One lysine on the surface of the target, a phage protein of the GemA/Gp16 family from Helicobacter, draws three side chains of the binder at once. The binder is a nanobody, which reaches its target mainly through three loops, CDR1, CDR2 and CDR3. No measured affinities back the outcomes below, and the structures are modelled too: everything here is a prediction.

Target sequence: MKTIKANRKSLLCIIHTHPQYKTIKENNAWESWLLVRYGVESCKALCDDELREVIGIFNGHISDRDFVKREHRGEMISGSQERKIAALLALLGWGDGAYCKFVKRQIGDLKLPHTLSKSEATCVITGLQKIVGER
Starting nanobody sequence: QVQLQESGGGLVQAGGSLRLSCAASGSISSFDALGWYRQAPGKLRELVAAIASNGYTLYADSVKGRFTISRDNAKNTVYLQMNSLKAEDTAVYYCNAVRGGYDGGDDYWGQGTQVTVSS

Modelled complex:
């Protein structure tokens, strides 16, 4: 099955116009919905793959699960992911300051690559790949 | 404060066409998403069509190929072209606009316009 390749604005449009979202928002439950499943207070802290996951949950294509704190259960970053991050940072020519600013925006915390969870590393890699491939 | 006003509803024969308009009192270029919803008596409100600020469109399966959403930023108006209308399209149609980025903080609704499709 093909992954939906939509930019971030399109993903947010799909979410915000979804009837499930409208119901959750009208009940003042959106922040709680995010906290229970992702441990965050805003979609701003979700990467594009996590936004696609929200859409999948809303459409019934992905089982709704209780994800109170996903990173607490997760494996730590793999050597392969760490090497991938290093390669992408080198390709971009980013120093520590740019990396830290990006990571804080991407996952809501300042973490060195080797301290990322596997899930956090996936979000960082996806974001870096997007920047490398865009203008 | 942005206000939304629908127009273009009415009575139409099955197989016919209508064009709904939704005029905004301010710039629609600042909204992240614009959409049309409908609600028939005794039913939940459902999404009909939406258009994102980048031009991405989505449609309910029941209207794909028959309805087209579009926008005119210069006129601050969003449109719903409804072709090949069926009795099950009978409903009150509402315009919706979303602003607030990541979490859709501002959510604006029109008053609704009745569409009635006679057989």

That lysine is the target's Lys22. In the starting model, the binder's Asp107 forms a salt bridge with it, Asn96 hydrogen-bonds to it and Trp109 packs against it. Nearby, the target offers small Cys13 and Thr17, aromatic Tyr21, and more charge at Lys9, Lys25, Glu26 and Glu41. Binder residues are numbered straight along the chain. Each variant is compared with the parent, the best design so far, which at first is the starting nanobody.

What does the mutation Gly100 to Ala, in CDR3, do to the parent?

Result: Computed binding goes down sharply, and the parent stays. Gly100 makes no steady contact with the target, and the model settles on no reliable placement for the variant. The contacts therefore don't explain why one added methyl group should cost so much.

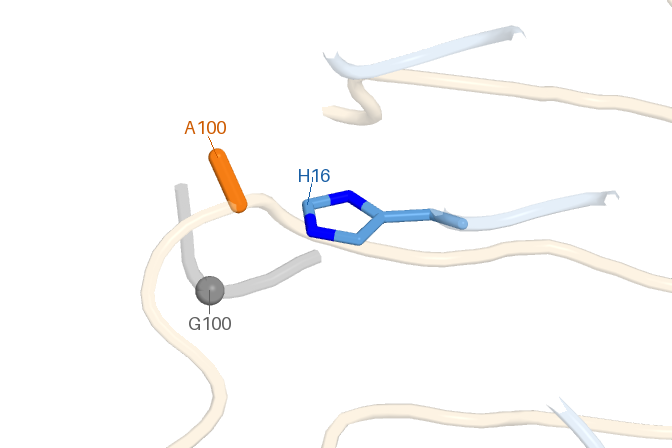
Gly100 to Ala laid onto the parent's pose, with the old side chain gray, the new one orange and the target's His16 blue. Throughout, dashed lines are the polar contacts of just the one model drawn; the discussion ignores those that don't recur across predictions.

Two CDR3 mutations come together next: Val98 to Gln and Asp103 to Tyr. How does this variant fare?

Result: It is predicted to destabilize the complex severely, so the parent is kept. In the parent, Val98 packs on the target's His16, while Asp103 hydrogen-bonds to Trp30, Ser42 and the backbone of Cys43, with its own backbone bonded to Tyr21 and Lys25. The variant has no dependable pose. Tyrosine lacks aspartate's negative charge, which may matter, but the pair cannot be separated.

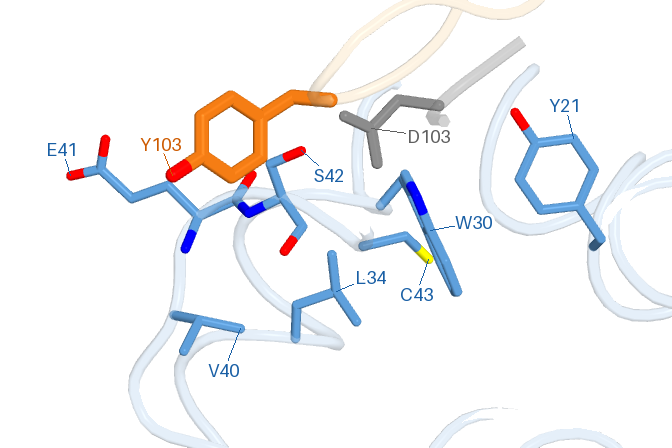
Asp103 to Tyr laid onto the parent's pose, with the target's Tyr21, Trp30, Leu34, Val40, Glu41, Ser42 and Cys43.

In CDR2, what follows from the mutation Asn54 to Trp?

Result: Computed binding holds level, and the parent is unchanged. Asn54 hydrogen-bonds to the target's Asn7 and Ser10 and lies against Lys9. Trp54 keeps Lys9 and the bond to Ser10, adds packing on Ser10 and Cys13, and loses Asn7. Elsewhere, the binder's Leu47 loses Thr17 and Ala52 loses Cys13. The gains and losses plausibly offset each other.

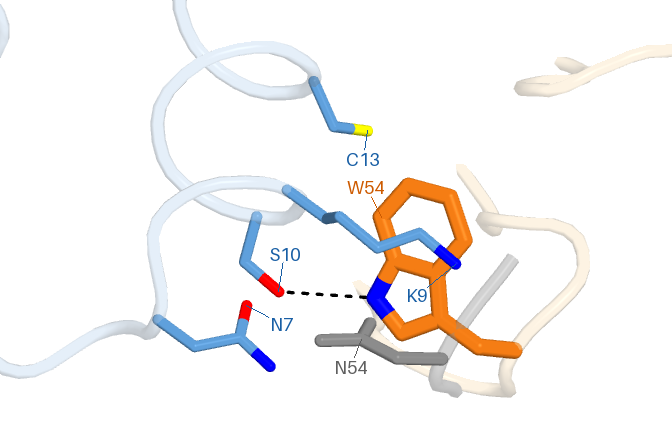
Asn54 to Trp, with the target's Asn7, Lys9, Ser10 and Cys13.

Now CDR3 takes Tyr102 to His together with Gly105 to Ser. Which way does the variant move?

Result: Computed binding goes up, and this variant becomes the new parent. Tyr102 had packed on the target's Arg8, Leu12, Cys43 and Lys44; His102 only grazes Glu41 and Ser42. Gly105 had little contact, whereas Ser105 hydrogen-bonds to His16, packs on Tyr21 and bonds to Lys25 through its backbone. The whole pose shifts: Asp32 now meets Leu12 and His16, while Asp103 gives up Trp30. Serine's polar side chain may help, but the two mutations share the credit.

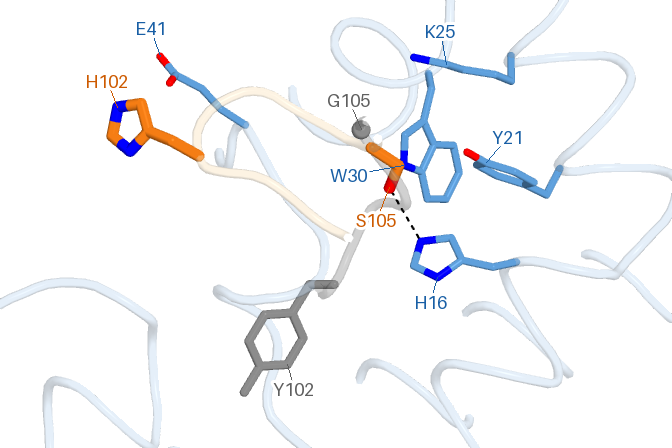
Tyr102 to His and Gly105 to Ser, with the old binder laid onto the new pose and the target's His16, Tyr21, Lys25, Trp30 and Glu41.

On this new parent, what do Asn96 to Met and Asp103 to Ser do as a pair in CDR3?

Result: The variant is predicted to destabilize the complex by a large margin, and the parent remains. Asn96 hydrogen-bonds to the target's Lys22, which methionine's nonpolar side chain is poorly suited to replace. Asp103 now sits near Glu41, a like charge, so serine might have been expected to bring relief. No trustworthy pose emerges, and the pair leaves the blame unassigned.

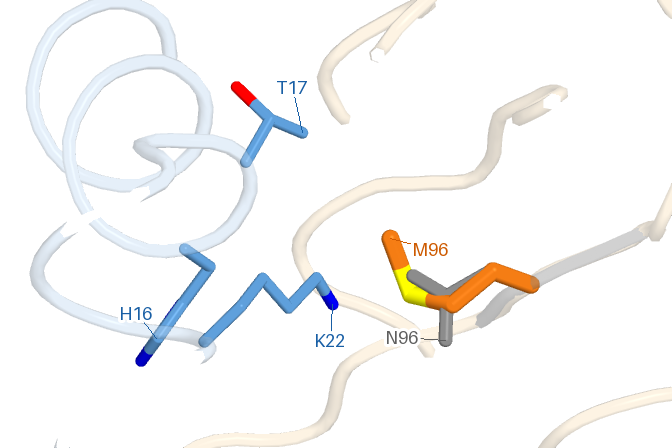
Asn96 to Met laid onto the parent's pose, with the target's His16, Thr17 and Lys22.

Suppose Asp103 to Ser is paired instead with Leu58 to Gly in CDR2. What is the outcome?

Result: Computed binding falls steeply again, and the parent stands. Leu58 packs on the target's Ile14, a contact between two greasy side chains that glycine, with no side chain, cannot supply. That loss may contribute, but Asp103 to Ser is present here too, and the variant's pose is unresolved.

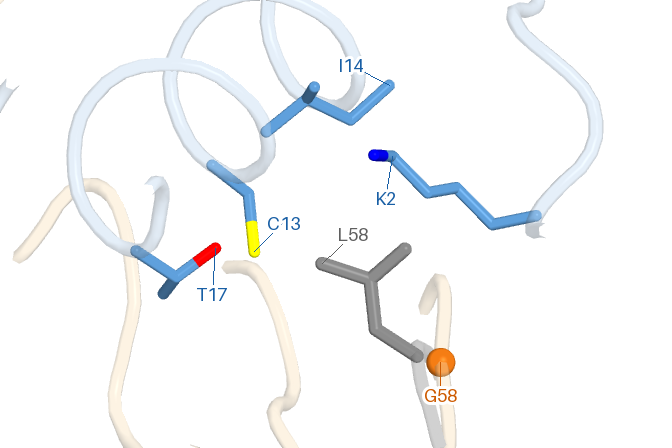
Leu58 to Gly laid onto the parent's pose, with the target's Lys2, Cys13, Ile14 and Thr17.

Can position 105 in CDR3, now serine, take the mutation Ser105 to Trp?

Result: Computed binding drops heavily; the parent is retained. Ser105 hydrogen-bonds to the target's His16, packs on Tyr21 and uses its backbone to reach Lys25. The model gives no clear placement for the tryptophan. Its bulk is the likeliest problem, since a small residue sits at this position in the parent.

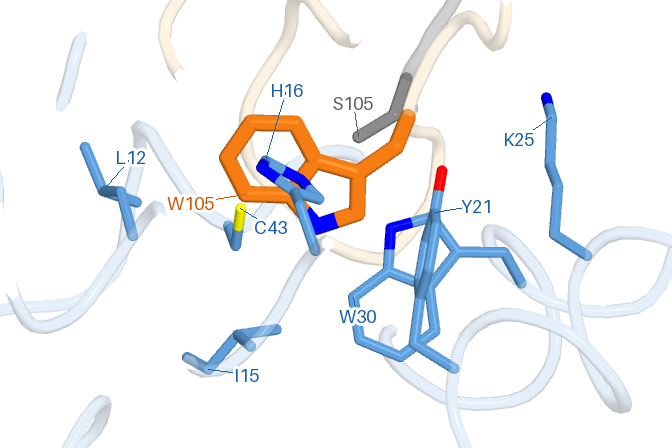
Ser105 to Trp laid onto the parent's pose, with the target's Leu12, Ile15, His16, Tyr21, Lys25, Trp30 and Cys43.

What comes of the CDR2 mutation Ala52 to Tyr?

Result: The variant is predicted to destabilize the complex strongly, leaving the parent in place. Ala52 packs on the target's Cys13, one small side chain against another. Tyrosine is far larger and may not fit in the same place; no convincing pose is found for it.

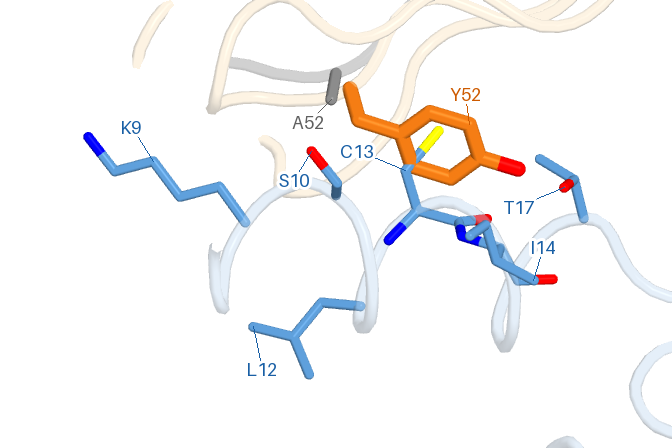
Ala52 to Tyr laid onto the parent's pose, with the target's Lys9, Ser10, Leu12, Cys13, Ile14 and Thr17.

Next door, how does Ser53 to Asp compare with the parent?

Result: There is no real change in computed binding, and the parent is kept. Ser53 only brushes the target's Lys9, while Asp53 packs on it and forms a salt bridge. Tyr56 also gains packing on Cys13. Opposite charges do meet here, yet the prediction shows no net benefit; a bond at the rim may simply add little.

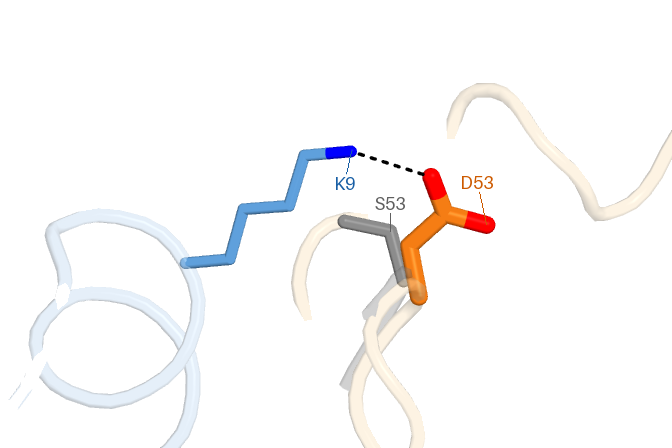
Ser53 to Asp, with the target's Lys9.

In CDR3, what does Asp107 to Ile do?

Result: Computed binding collapses, and the parent goes on unchanged. Asp107 forms the salt bridge with the target's Lys22. Isoleucine has no charge to offer that lysine, which probably accounts for much of the fall, although the variant's own pose is too uncertain to inspect.

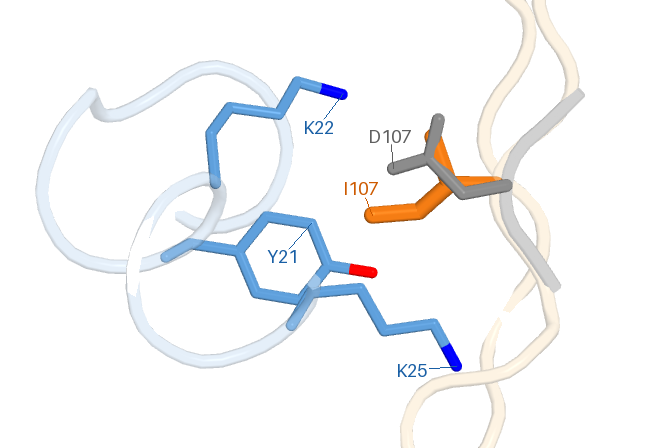
Asp107 to Ile laid onto the parent's pose, with the target's Tyr21, Lys22 and Lys25.

Back at position 53 in CDR2, what about Ser53 to Asn?

Result: This variant is predicted to destabilize the complex badly, so the parent holds. Ser53 has only slight contact with the target's Lys9, and aspartate, similar in size to asparagine, was tolerated here. With no reliable pose for Asn53, the contacts offer no explanation.

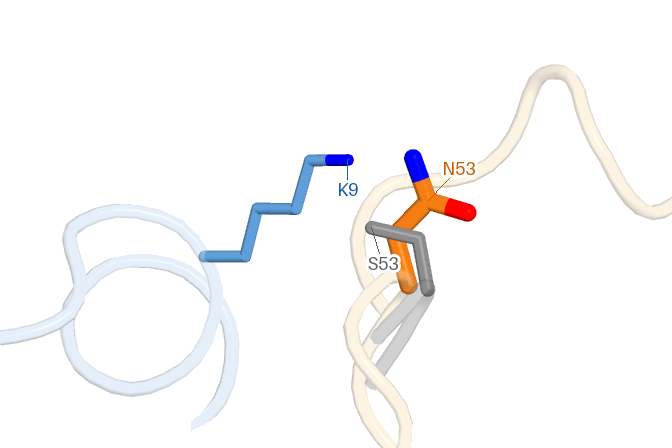
Ser53 to Asn laid onto the parent's pose, with the target's Lys9.

Position 100 in CDR3 returns, this time as Gly100 to Ser. Where does computed binding go?

Result: It goes up, and the variant becomes the new parent. Gly100 had only light contact with the target's His16 and Lys44; Ser100 packs on Lys44. Meanwhile Ser105 trades its hydrogen bond to His16 for one to Tyr21. The added contact may help. Alanine fared badly here, but in the starting design, before the pose shifted, so the two results are not directly comparable.

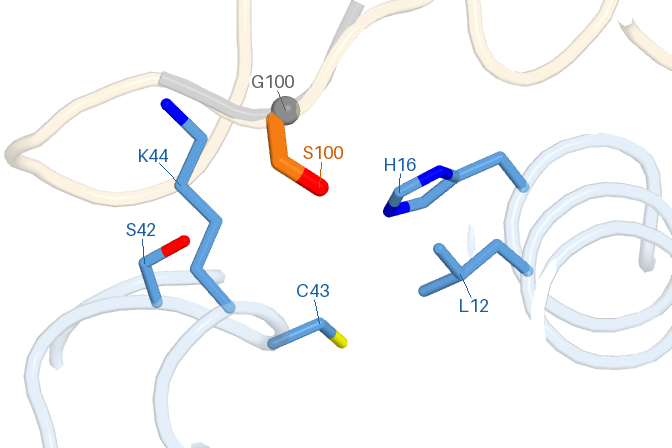
Gly100 to Ser, with the target's Leu12, His16, Ser42, Cys43 and Lys44.

Asp32 to Thr in CDR1 now joins Ile51 to Phe in CDR2. What does the pair do to this newest parent?

Result: Computed binding goes down, though less drastically than in the collapses above, and the parent stays. Thr32 still packs on the target's Leu12 and His16 but loses Asp32's hydrogen bond to His16. Residue 51 hardly meets Cys13 before or after. Farther off, Ala50 loses Thr17, Val98 loses Tyr21 and Ser100 swaps its packing on Lys44 for a hydrogen bond to Ser42. The scattered losses may add up, but neither mutation can be singled out.

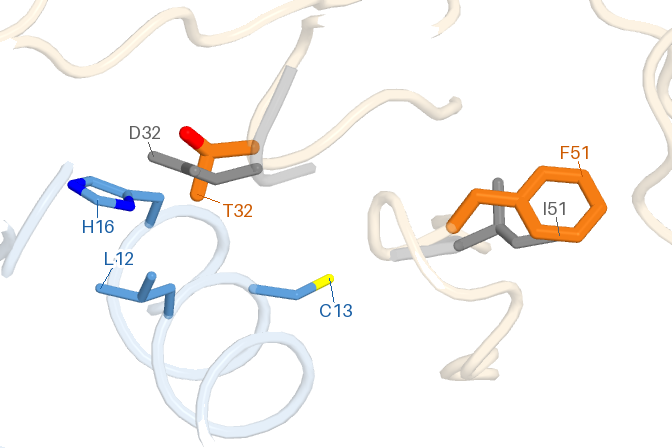
Asp32 to Thr and Ile51 to Phe, with the target's Leu12, Cys13 and His16.

How does the parent respond to Ala50 to Leu in CDR2 together with Asp107 to Tyr in CDR3?

Result: The pair is predicted to destabilize the complex greatly, and the parent is kept. Ala50 packs on the target's Thr17. Asp107 now hydrogen-bonds to Tyr21, packs on Lys25 and keeps its salt bridge with Lys22. Tyrosine cannot supply that negative charge, in line with the isoleucine result, but the larger Leu50 may also do harm. The pose is unresolved.

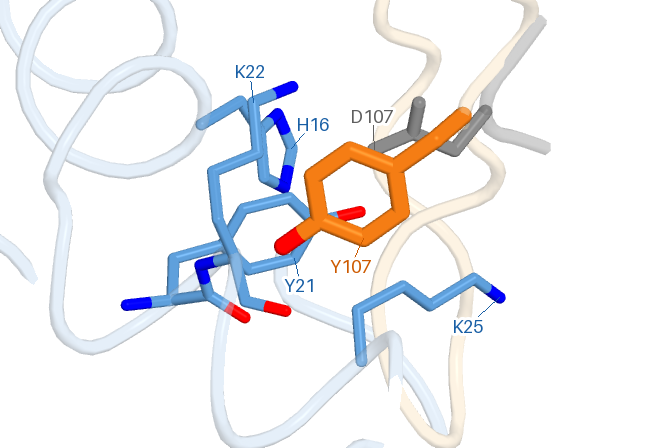
Asp107 to Tyr laid onto the parent's pose, with the target's His16, Tyr21, Lys22 and Lys25.

Two phenylalanines arrive together: Tyr56 to Phe in CDR2 and His102 to Phe in CDR3. What changes?

Result: Computed binding barely differs, and the parent remains. Phe56 keeps Tyr56's packing on the target's Ser10 and Ile14 and adds Cys13, while residue 102 touches the target only lightly either way. Asp32 loses its bond to His16 and Ser105 its bond to Tyr21, but Ser105 regains His16. An aromatic ring at 56 may be what counts, more than its hydroxyl.

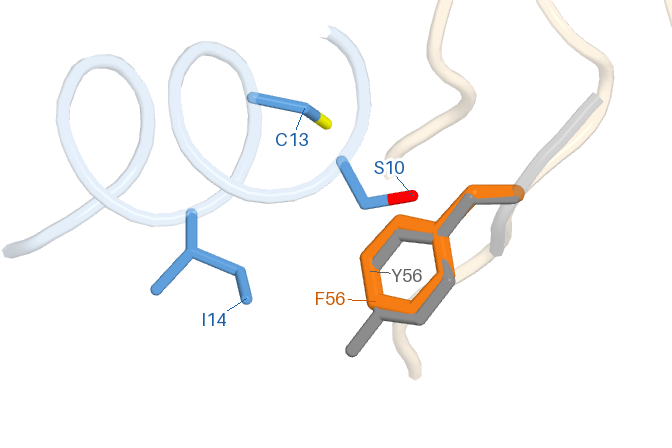
Tyr56 to Phe, with the target's Ser10, Cys13 and Ile14.

What if Asn96 in CDR3 changes alone, as Asn96 to Gln?

Result: Computed binding plunges, and the parent stands. Asn96 hydrogen-bonds to the target's Lys22. Glutamine carries the same amide group on a longer side chain, so length as well as polarity seems to matter, though no firm pose shows where Gln96 would go.

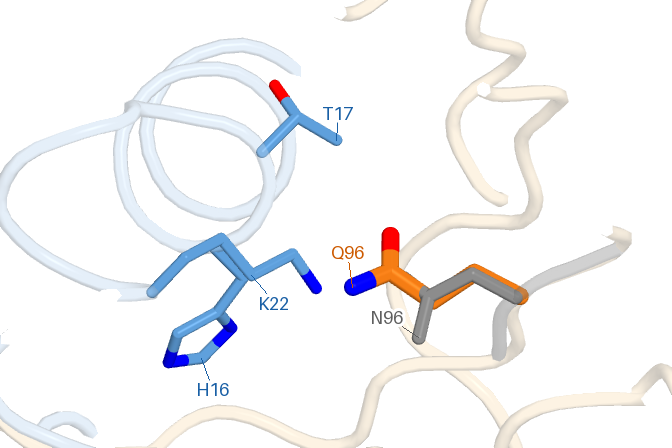
Asn96 to Gln laid onto the parent's pose, with the target's His16, Thr17 and Lys22.

Does Asn54 to Asp, in CDR2, shift the balance?

Result: Hardly at all; computed binding is about level and the parent is kept. Asp54 still hydrogen-bonds to the target's Asn7 and packs on Lys9, but loses Ser10. As with tryptophan earlier, part of the contact set survives, which may be enough at this position.

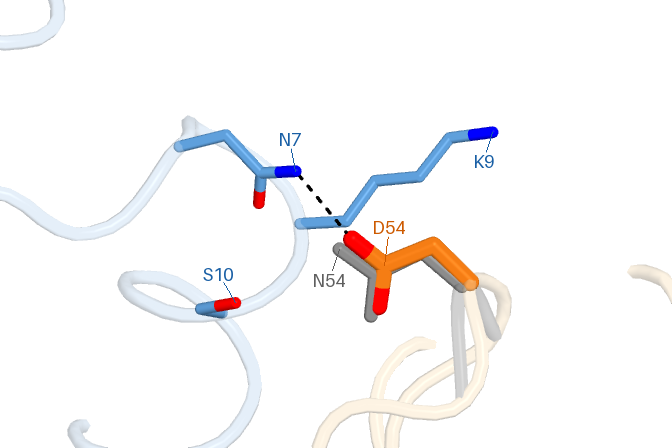
Asn54 to Asp, with the target's Asn7, Lys9 and Ser10.

In CDR1, what is the effect of Ala33 to Gly?

Result: The variant is predicted to destabilize the complex, a plain loss but not a collapse, and the parent stays. Ala33 packs on the target's Cys13, whereas Gly33 scarcely reaches it. Losing even a methyl group probably weakens this close contact.

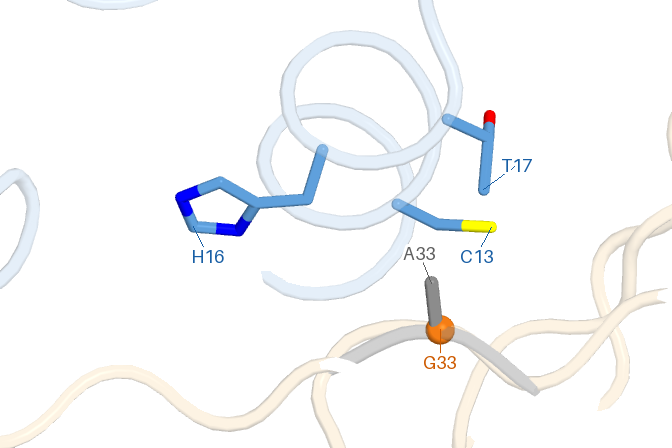
Ala33 to Gly, with the target's Cys13, His16 and Thr17.

The best design overall is therefore the starting nanobody with Tyr102 to His, Gly105 to Ser and Gly100 to Ser. Its computed binding is far better than the start's, and its modelled interface is held with moderate confidence.

Best design sequence: QVQLQESGGGLVQAGGSLRLSCAASGSISSFDALGWYRQAPGKLRELVAAIASNGYTLYADSVKGRFTISRDNAKNTVYLQMNSLKAEDTAVYYCNAVRSGHDGSDDYWGQGTQVTVSS

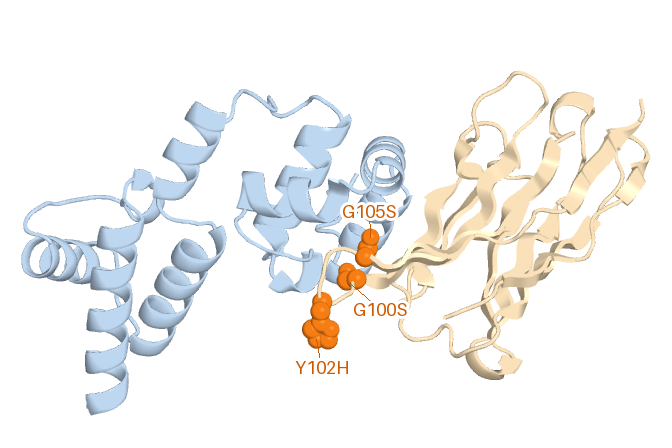
The whole complex of the best design, with the target pale blue, the binder pale orange and the side chains that differ from the start as orange spheres.

What does this target want from a binder? Around its Lys22, the predictions favor a negative charge at binder position 107 and an asparagine at 96: isoleucine at 107 and glutamine at 96 each fail alone. Against Cys13, they favor small side chains, with alanine at 33 better than glycine and alanine at 52 far better than tyrosine. Position 105 favors small, polar serine over tryptophan, though serine's gain over glycine came jointly with His102. At 100, serine helps in the shifted pose.

Some lessons stay tentative. Leucine at 58, facing Ile14, and aspartate at 103 look worth keeping, but both were changed only in pairs. An aromatic residue at 56 appears sufficient, again from a pair. Position 54 tolerates asparagine, aspartate or tryptophan, and 53 accepts serine or aspartate but, for no visible reason, not asparagine. What the predictions advise against most clearly is removing the charge facing Lys22, or forcing large aromatic side chains into positions 52 and 105.